Student: What chemical problem does this site on the (S)-ureidoglycine aminohydrolase cupin domain-containing protein pose?

Tutor: Its strands and loops mix greasy side chains with charged ones. A binder must cover the former without burying the latter unpartnered. Every structure and outcome here is a computed prediction, plausible but unmeasured.

Student: The target sequence is: MPGLIRKSFDSPEETRPFEDGKGQLQLVHMEGGGVGRATFEPGWKWSEHVKPIAQTDSCQAAHKGYFVSGRMKVVMDDGEEMEYGPGDFAVIPPGHDAWTVGDEACVVIDWQGFSDYAKR

The starting 70-residue minibinder is: SLAEEFQEMMNFFYLAIQALLDEAERIKKNGGDPEIYENLMRNAAGLAQMKQQMEEEYAALMAEEEEEES

Folding the sequences together gives this model.
Amino acid sequence: MPGLIRKSFDSPEETRPFEDGKGQLQLVHMEGGGVGRATFEPGWKWSEHVKPIAQTDSCQAAHKGYFVSGRMKVVMDDGEEMEYGPGDFAVIPPGHDAWTVGDEACVVIDWQGFSDYAKR
Amino acid sequence: SLAEEFQEMMNFFYLAIQALLDEAERIKKNGGDPEIYENLMRNAAGLAQMKQQMEEEYAALMAEEEEEES
């Protein structure tokens, strides 16, 4: 059983950049699972900036997250869509595309879907 | 099992609450938008209240189950 642990996204255990400088994912691991903090810059789109890394037709990660700031549009493979903004909790199933909305970066904390996200 | 599912849910709450509180502290230290800070703190408190409510509900369920077995 581990003792006291402290970790911070100021010193992440791993950082994974997206294509074209459109953001990054920072990861920390803790007892009971990992947590990611993703920054999606303006102009980011999964199918442009993560798909070349993931090499799947759409994002297959399942997400449980919280939108800290900024806005994001998510479109499921079946056409269902939703826009998320600051303060929103989200459950996003596998099979989607997504993009940052507006001129501000979208910052998301996620405790399920980022383990293999943008992993080269 | 019900106990394992409860523990997994408690761990989820713990990680989510800590992640929101850590982000709020980062915003405060960096002079960030106070509205973002307030949202993070409010949502962390909401998760903490939900976690406590679920702990109370689980404890009540276990106590009721013991009475039925005796």

Each mutant builds on the incumbent, the best design so far. What is expected of p.Asn39Tyr, in the binder's second helix?

Tutor: Binding is likely impaired, so the starting design stays. Neither version docks convincingly, which leaves the cause unclear.

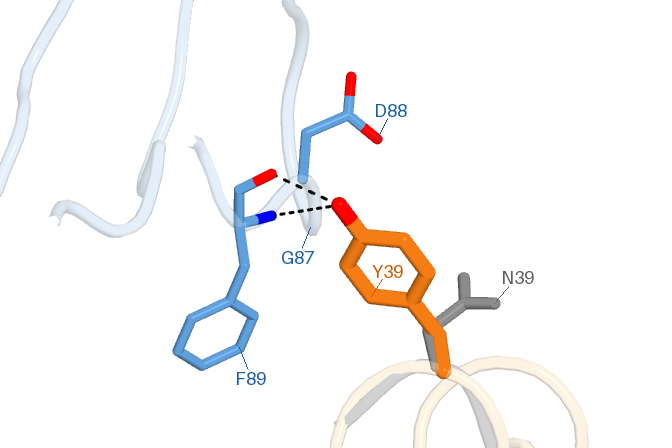
Binder p.Asn39Tyr overlaid near target Gly87, Asp88 and Phe89, with the old side chain gray, the new orange and target residues blue. Dashes in these pictures mark polar contacts in a single prediction; the text goes by what most predictions agree on, which may be fewer bonds.

Student: Does p.Asp22Thr, in the first helix, leave binding intact?

Tutor: Yes, and predicted binding improves greatly. The binder now finds a definite pose, with Thr22 against target Ser8 and Phe9. A small neutral side chain probably suits that aromatic neighbour better than a carboxylate, which is costly to bury. This becomes the incumbent.

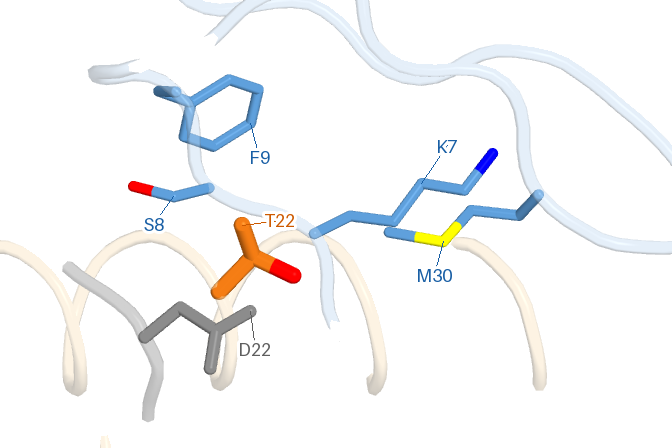
Binder p.Asp22Thr with target Lys7, Ser8, Phe9 and Met30.

Student: Does pairing p.Arg26Leu, in the first helix, with p.Leu40Met, in the second, lose affinity?

Tutor: Yes, predicted affinity falls sharply. Arg26 formed a salt bridge with target Asp10, though close to the target's like-charged Arg37. Leu26 merely touches target Phe9 and Asp10, and binder Asn30 loses its hydrogen bond to Asp10. Met40 keeps leucine's contact with target Tyr66 and adds Val68. Neither replacement can be blamed separately.

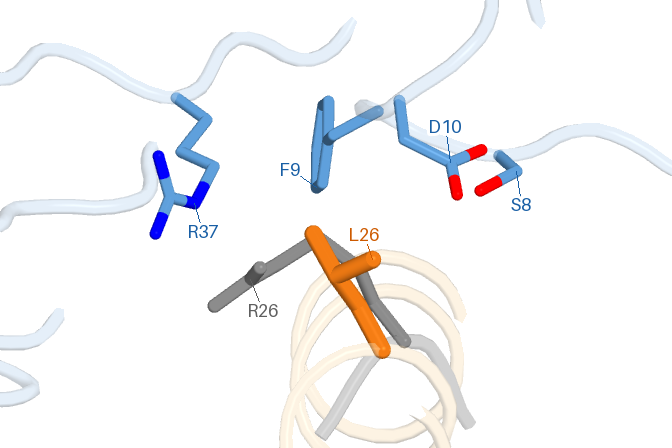
Binder p.Arg26Leu with target Ser8, Phe9, Asp10 and Arg37.

Student: Does p.Ala19Ser, in the first helix, enhance binding?

Tutor: No, modelled binding is about the same. Alanine touched target Val35, whereas serine hydrogen-bonds to target Trp111. Binder Leu15, Gln18 and Leu20 each lose a contact, perhaps offsetting that bond. Alanine stays.

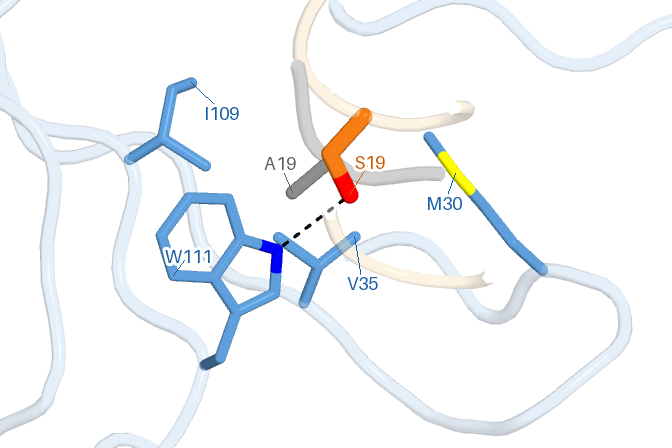
Binder p.Ala19Ser with target Met30, Val35, Ile109 and Trp111.

Student: Would p.Leu15Phe, a turn earlier, compromise the binder's hold?

Tutor: Yes, it likely would. Leucine lies across target Met30, Gly32, Gly33 and Val35. The ring trades Val35 for Glu31 and Trp111, and binder Asn11 loses its hydrogen bond to the target's Gly32 backbone. The extra bulk may displace this stretch of helix.

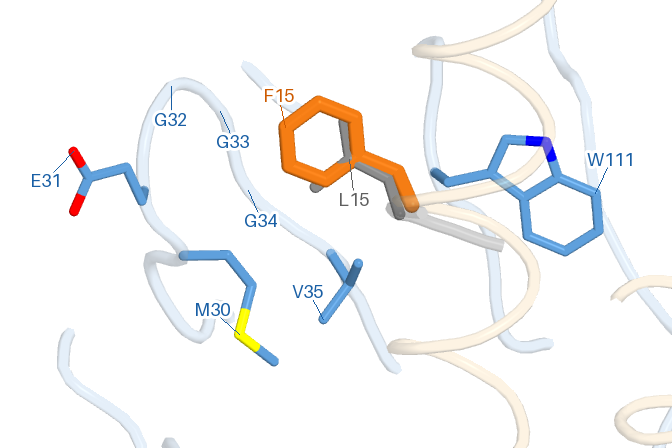
Binder p.Leu15Phe with target Met30 through Val35, and Trp111.

Student: Does p.Leu15Asn tend to improve or spoil binding?

Tutor: It is predicted to spoil it badly. Asparagine hydrogen-bonds to the target's Gly32 backbone and touches Trp111, but binder Asn11 loses its own backbone bond, and the leucine contacts with target Met30, Gly33 and Val35 vanish. Both mutants suggest that this patch prefers a medium-sized aliphatic group.

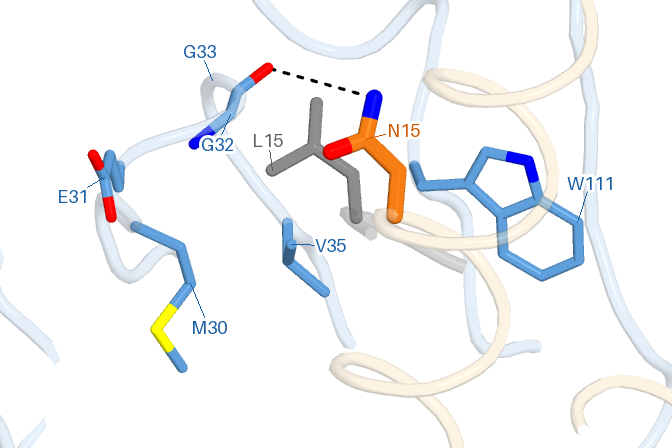
Binder p.Leu15Asn with target Met30, Gly32, Gly33, Val35 and Trp111.

Student: What is expected of p.Lys29Arg, in the first helix, together with p.Asn39Arg?

Tutor: Binding is likely improved, and both enter the incumbent. Asn39 only grazed target Tyr66. The longer Arg39 hydrogen-bonds to Tyr66 and the Val68 backbone, and rests on target Pro86 and Gly87. Lys29 had no lasting contact, while Arg29 approaches the target's similarly positive Arg6. Arg39 looks the likelier contributor, but no mutant isolates it.

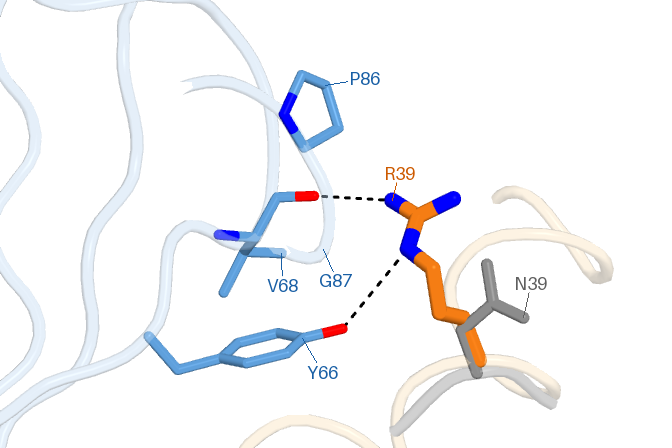
Binder p.Asn39Arg with target Tyr66, Val68, Pro86 and Gly87.

Student: Does p.Arg26Tyr leave binding intact?

Tutor: Yes, predicted binding is essentially untouched. Tyrosine lies against target Phe9, Asp10 and Arg37, giving up both the salt bridge and the repulsion. Binder Arg29 now pairs with Asp10, which may compensate. The incumbent keeps Arg26.

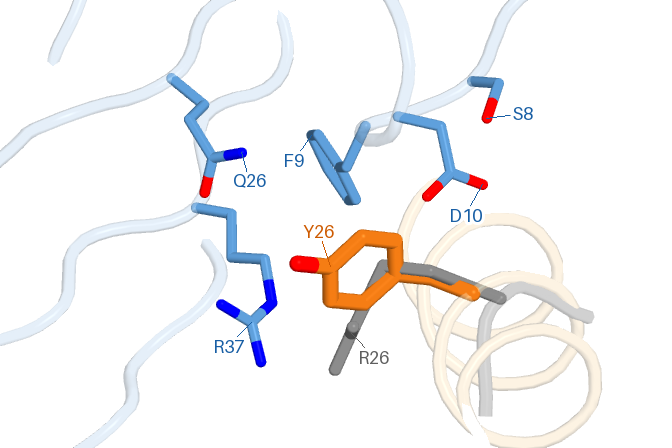
Binder p.Arg26Tyr with target Ser8, Phe9, Asp10 and Arg37.

Student: Does p.Asn43His, in the second helix, lose affinity?

Tutor: No, it gains predicted affinity and becomes the incumbent. Histidine retains asparagine's hydrogen bond to target Tyr66 and its packing against Tyr66 and Phe89, and also reaches Gly87. A polar ring plausibly covers this aromatic patch better while still bonding.

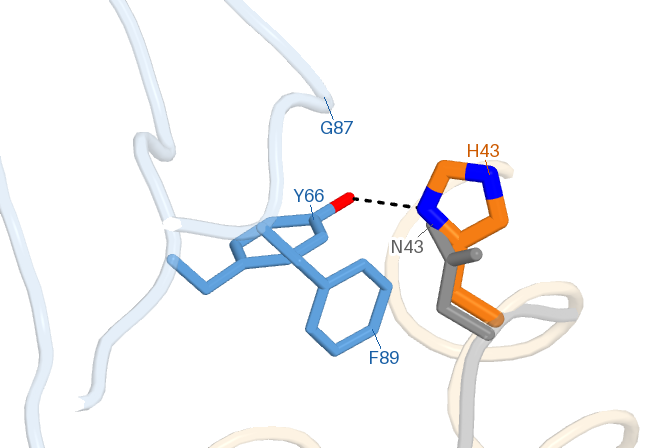
Binder p.Asn43His with target Tyr66, Gly87 and Phe89.

Student: Does p.Leu47Ser, a turn further along, enhance binding?

Tutor: No, computed binding hardly changes. Leucine rested on target Phe89, which serine scarcely reaches, while binder Tyr14 picks up target Glu31. The leucine contact seems dispensable, though the incumbent retains it.

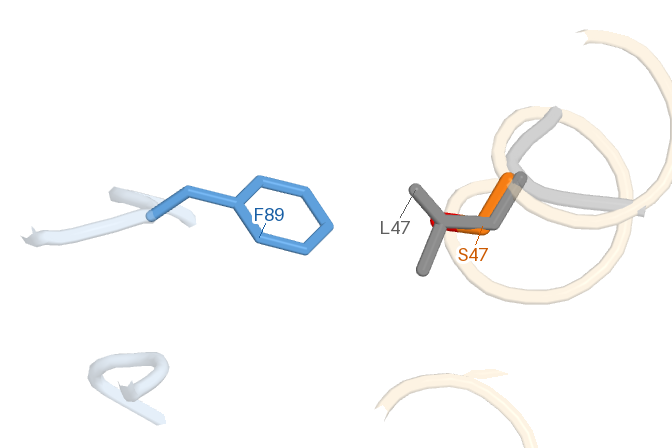
Binder p.Leu47Ser with target Phe89.

Student: Would p.Ala16Met with p.Arg26Lys, both in the first helix, compromise the hold?

Tutor: Yes, severely in the prediction, and no reliable pose remains. Ala16 sat against target Trp111, where methionine may be too large. Lysine keeps the charge but may not reproduce arginine's contacts with target Asp10 and Arg37. Either could be responsible.

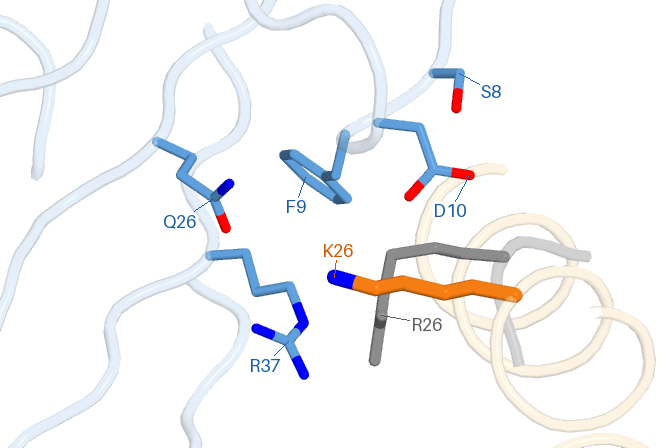
Binder p.Arg26Lys with target Ser8, Phe9, Asp10 and Arg37.

Student: Does p.Ala19Ile with p.Thr22Tyr tend to improve or spoil binding?

Tutor: The pair is expected to spoil it badly, leaving the placement uncertain. Ala19 touched target Val35, and Thr22 sat against target Phe9 and Met30. Both replacements add bulk, so crowding is plausible, but their effects cannot be separated.

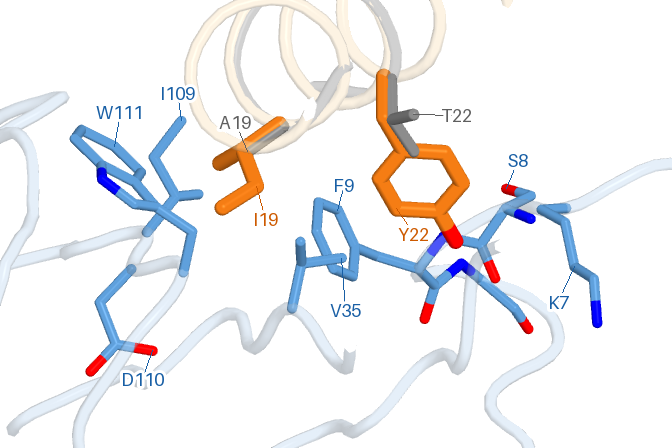
Binder p.Ala19Ile and p.Thr22Tyr overlaid on the earlier pose, with target Ser8, Phe9, Val35, Ile109 and Trp111.

Student: What is expected of p.Leu40His?

Tutor: Binding is likely much impaired, with no dependable pose. Leucine nestled against target Tyr66 and Val68, and a rigid, polar ring probably fits that greasy spot poorly.

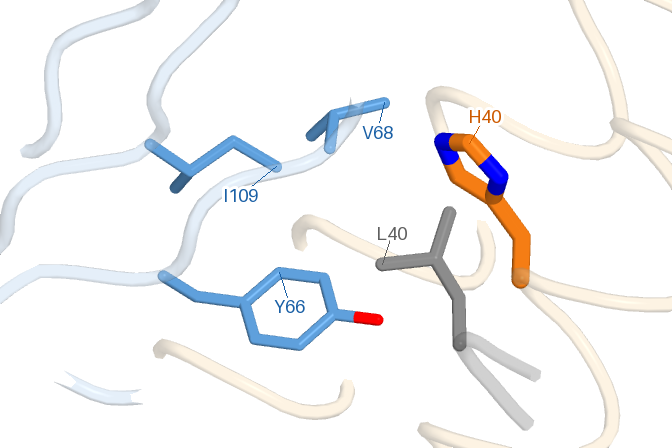
Binder p.Leu40His with target Tyr66, Val68 and Ile109.

Student: Does p.Leu40Pro leave binding intact?

Tutor: No, predicted binding suffers greatly. Proline touches target Tyr66 but misses Val68. Binder Arg39 loses its bond to the Val68 backbone, and His43 leaves target Gly87. Proline lacks an amide hydrogen and may distort the helix carrying both neighbours.

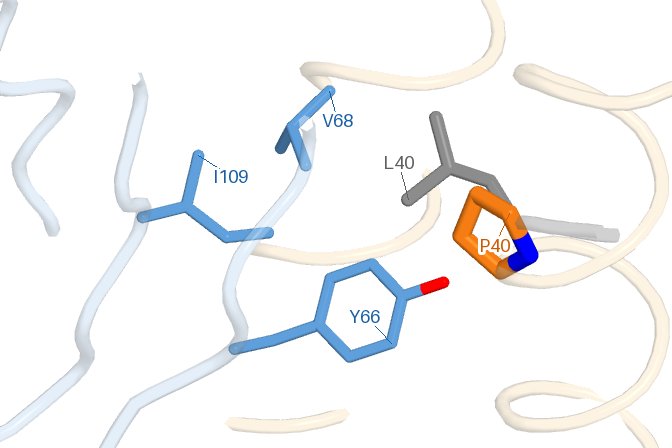
Binder p.Leu40Pro with target Tyr66, Val68 and Ile109.

Student: Does p.Glu23Ala, in the first helix, lose affinity?

Tutor: Yes, modelled affinity drops steeply and the pose becomes uncertain. Glutamate formed a salt bridge with target Arg37 while touching Phe9, Val68 and Ile109. Alanine has neither the charge nor the reach, and both losses may matter.

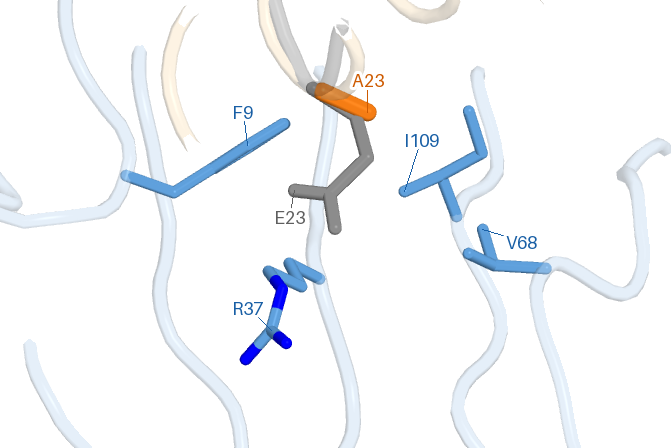
Binder p.Glu23Ala overlaid on the earlier pose, with target Phe9, Arg37, Val68 and Ile109.

Student: Does p.Gln18Ile, in the same helix, enhance binding?

Tutor: No, expected binding is about level. Both side chains lean on target Met30, so polarity seems to matter little here. Glutamine stays.

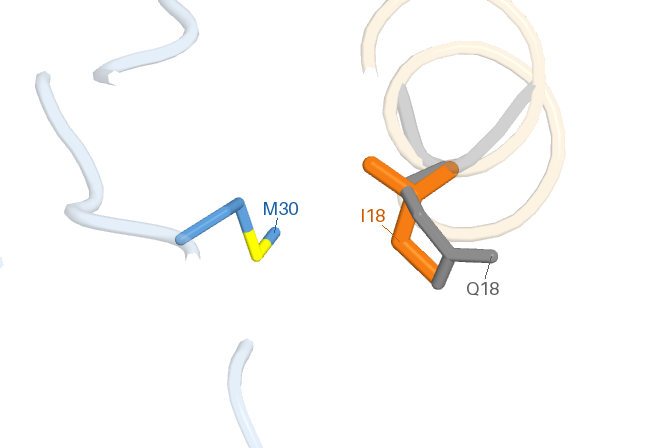
Binder p.Gln18Ile with target Met30.

Student: Would p.Ile36Tyr, in the second helix, compromise the hold?

Tutor: Yes, the prediction is far worse, without a trustworthy pose. Isoleucine only brushed target Val68 and Ser69, so its contacts explain little. Tyrosine might crowd the target or disturb the binder's own fold.

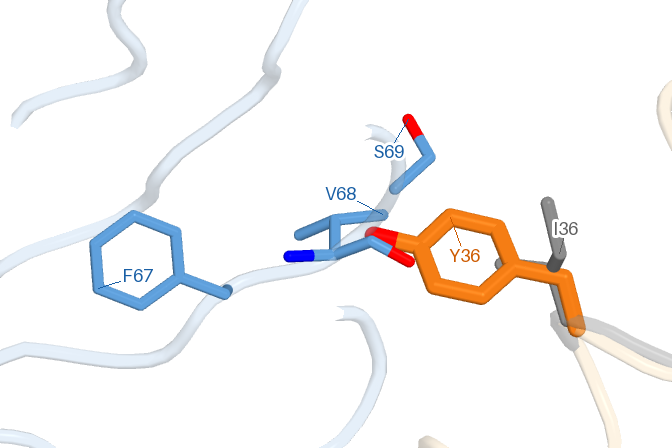
Binder p.Ile36Tyr overlaid on the earlier pose, with target Phe67, Val68 and Ser69.

Student: Which design is best overall?

Tutor: The one carrying p.Asp22Thr, p.Lys29Arg, p.Asn39Arg and p.Asn43His. It is predicted to bind far better than the start, with a confidently modelled interface.

Its sequence is: SLAEEFQEMMNFFYLAIQALLTEAERIKRNGGDPEIYERLMRHAAGLAQMKQQMEEEYAALMAEEEEEES

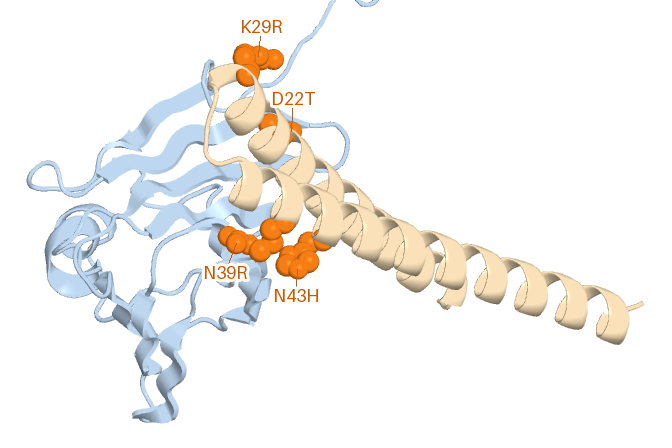
The whole complex, with the target pale blue, the binder pale orange and side chains that differ from the start as orange spheres.

Student: What does this target want from a binder?

Tutor: On the first helix, the predictions favor leucine at 15 over the target's Met30 and glycine turn, a small neutral residue at 22 beside target Phe9, and glutamate at 23 paired with target Arg37. Small residues at 16 and 19 look safest, although larger ones appear only in double mutants. Position 26 accepts arginine or tyrosine, with a binder arginine pairing with target Asp10 in either case.

On the second helix, they favor leucine at 40 against target Tyr66 and Val68, histidine at 43 bonding to Tyr66, and probably arginine at 39 reaching the Val68 backbone. Binder positions 18 and 47 appear tolerant.

They argue against aspartate at 22, alanine at 23, phenylalanine or asparagine at 15, tyrosine at 36, and histidine or proline at 40.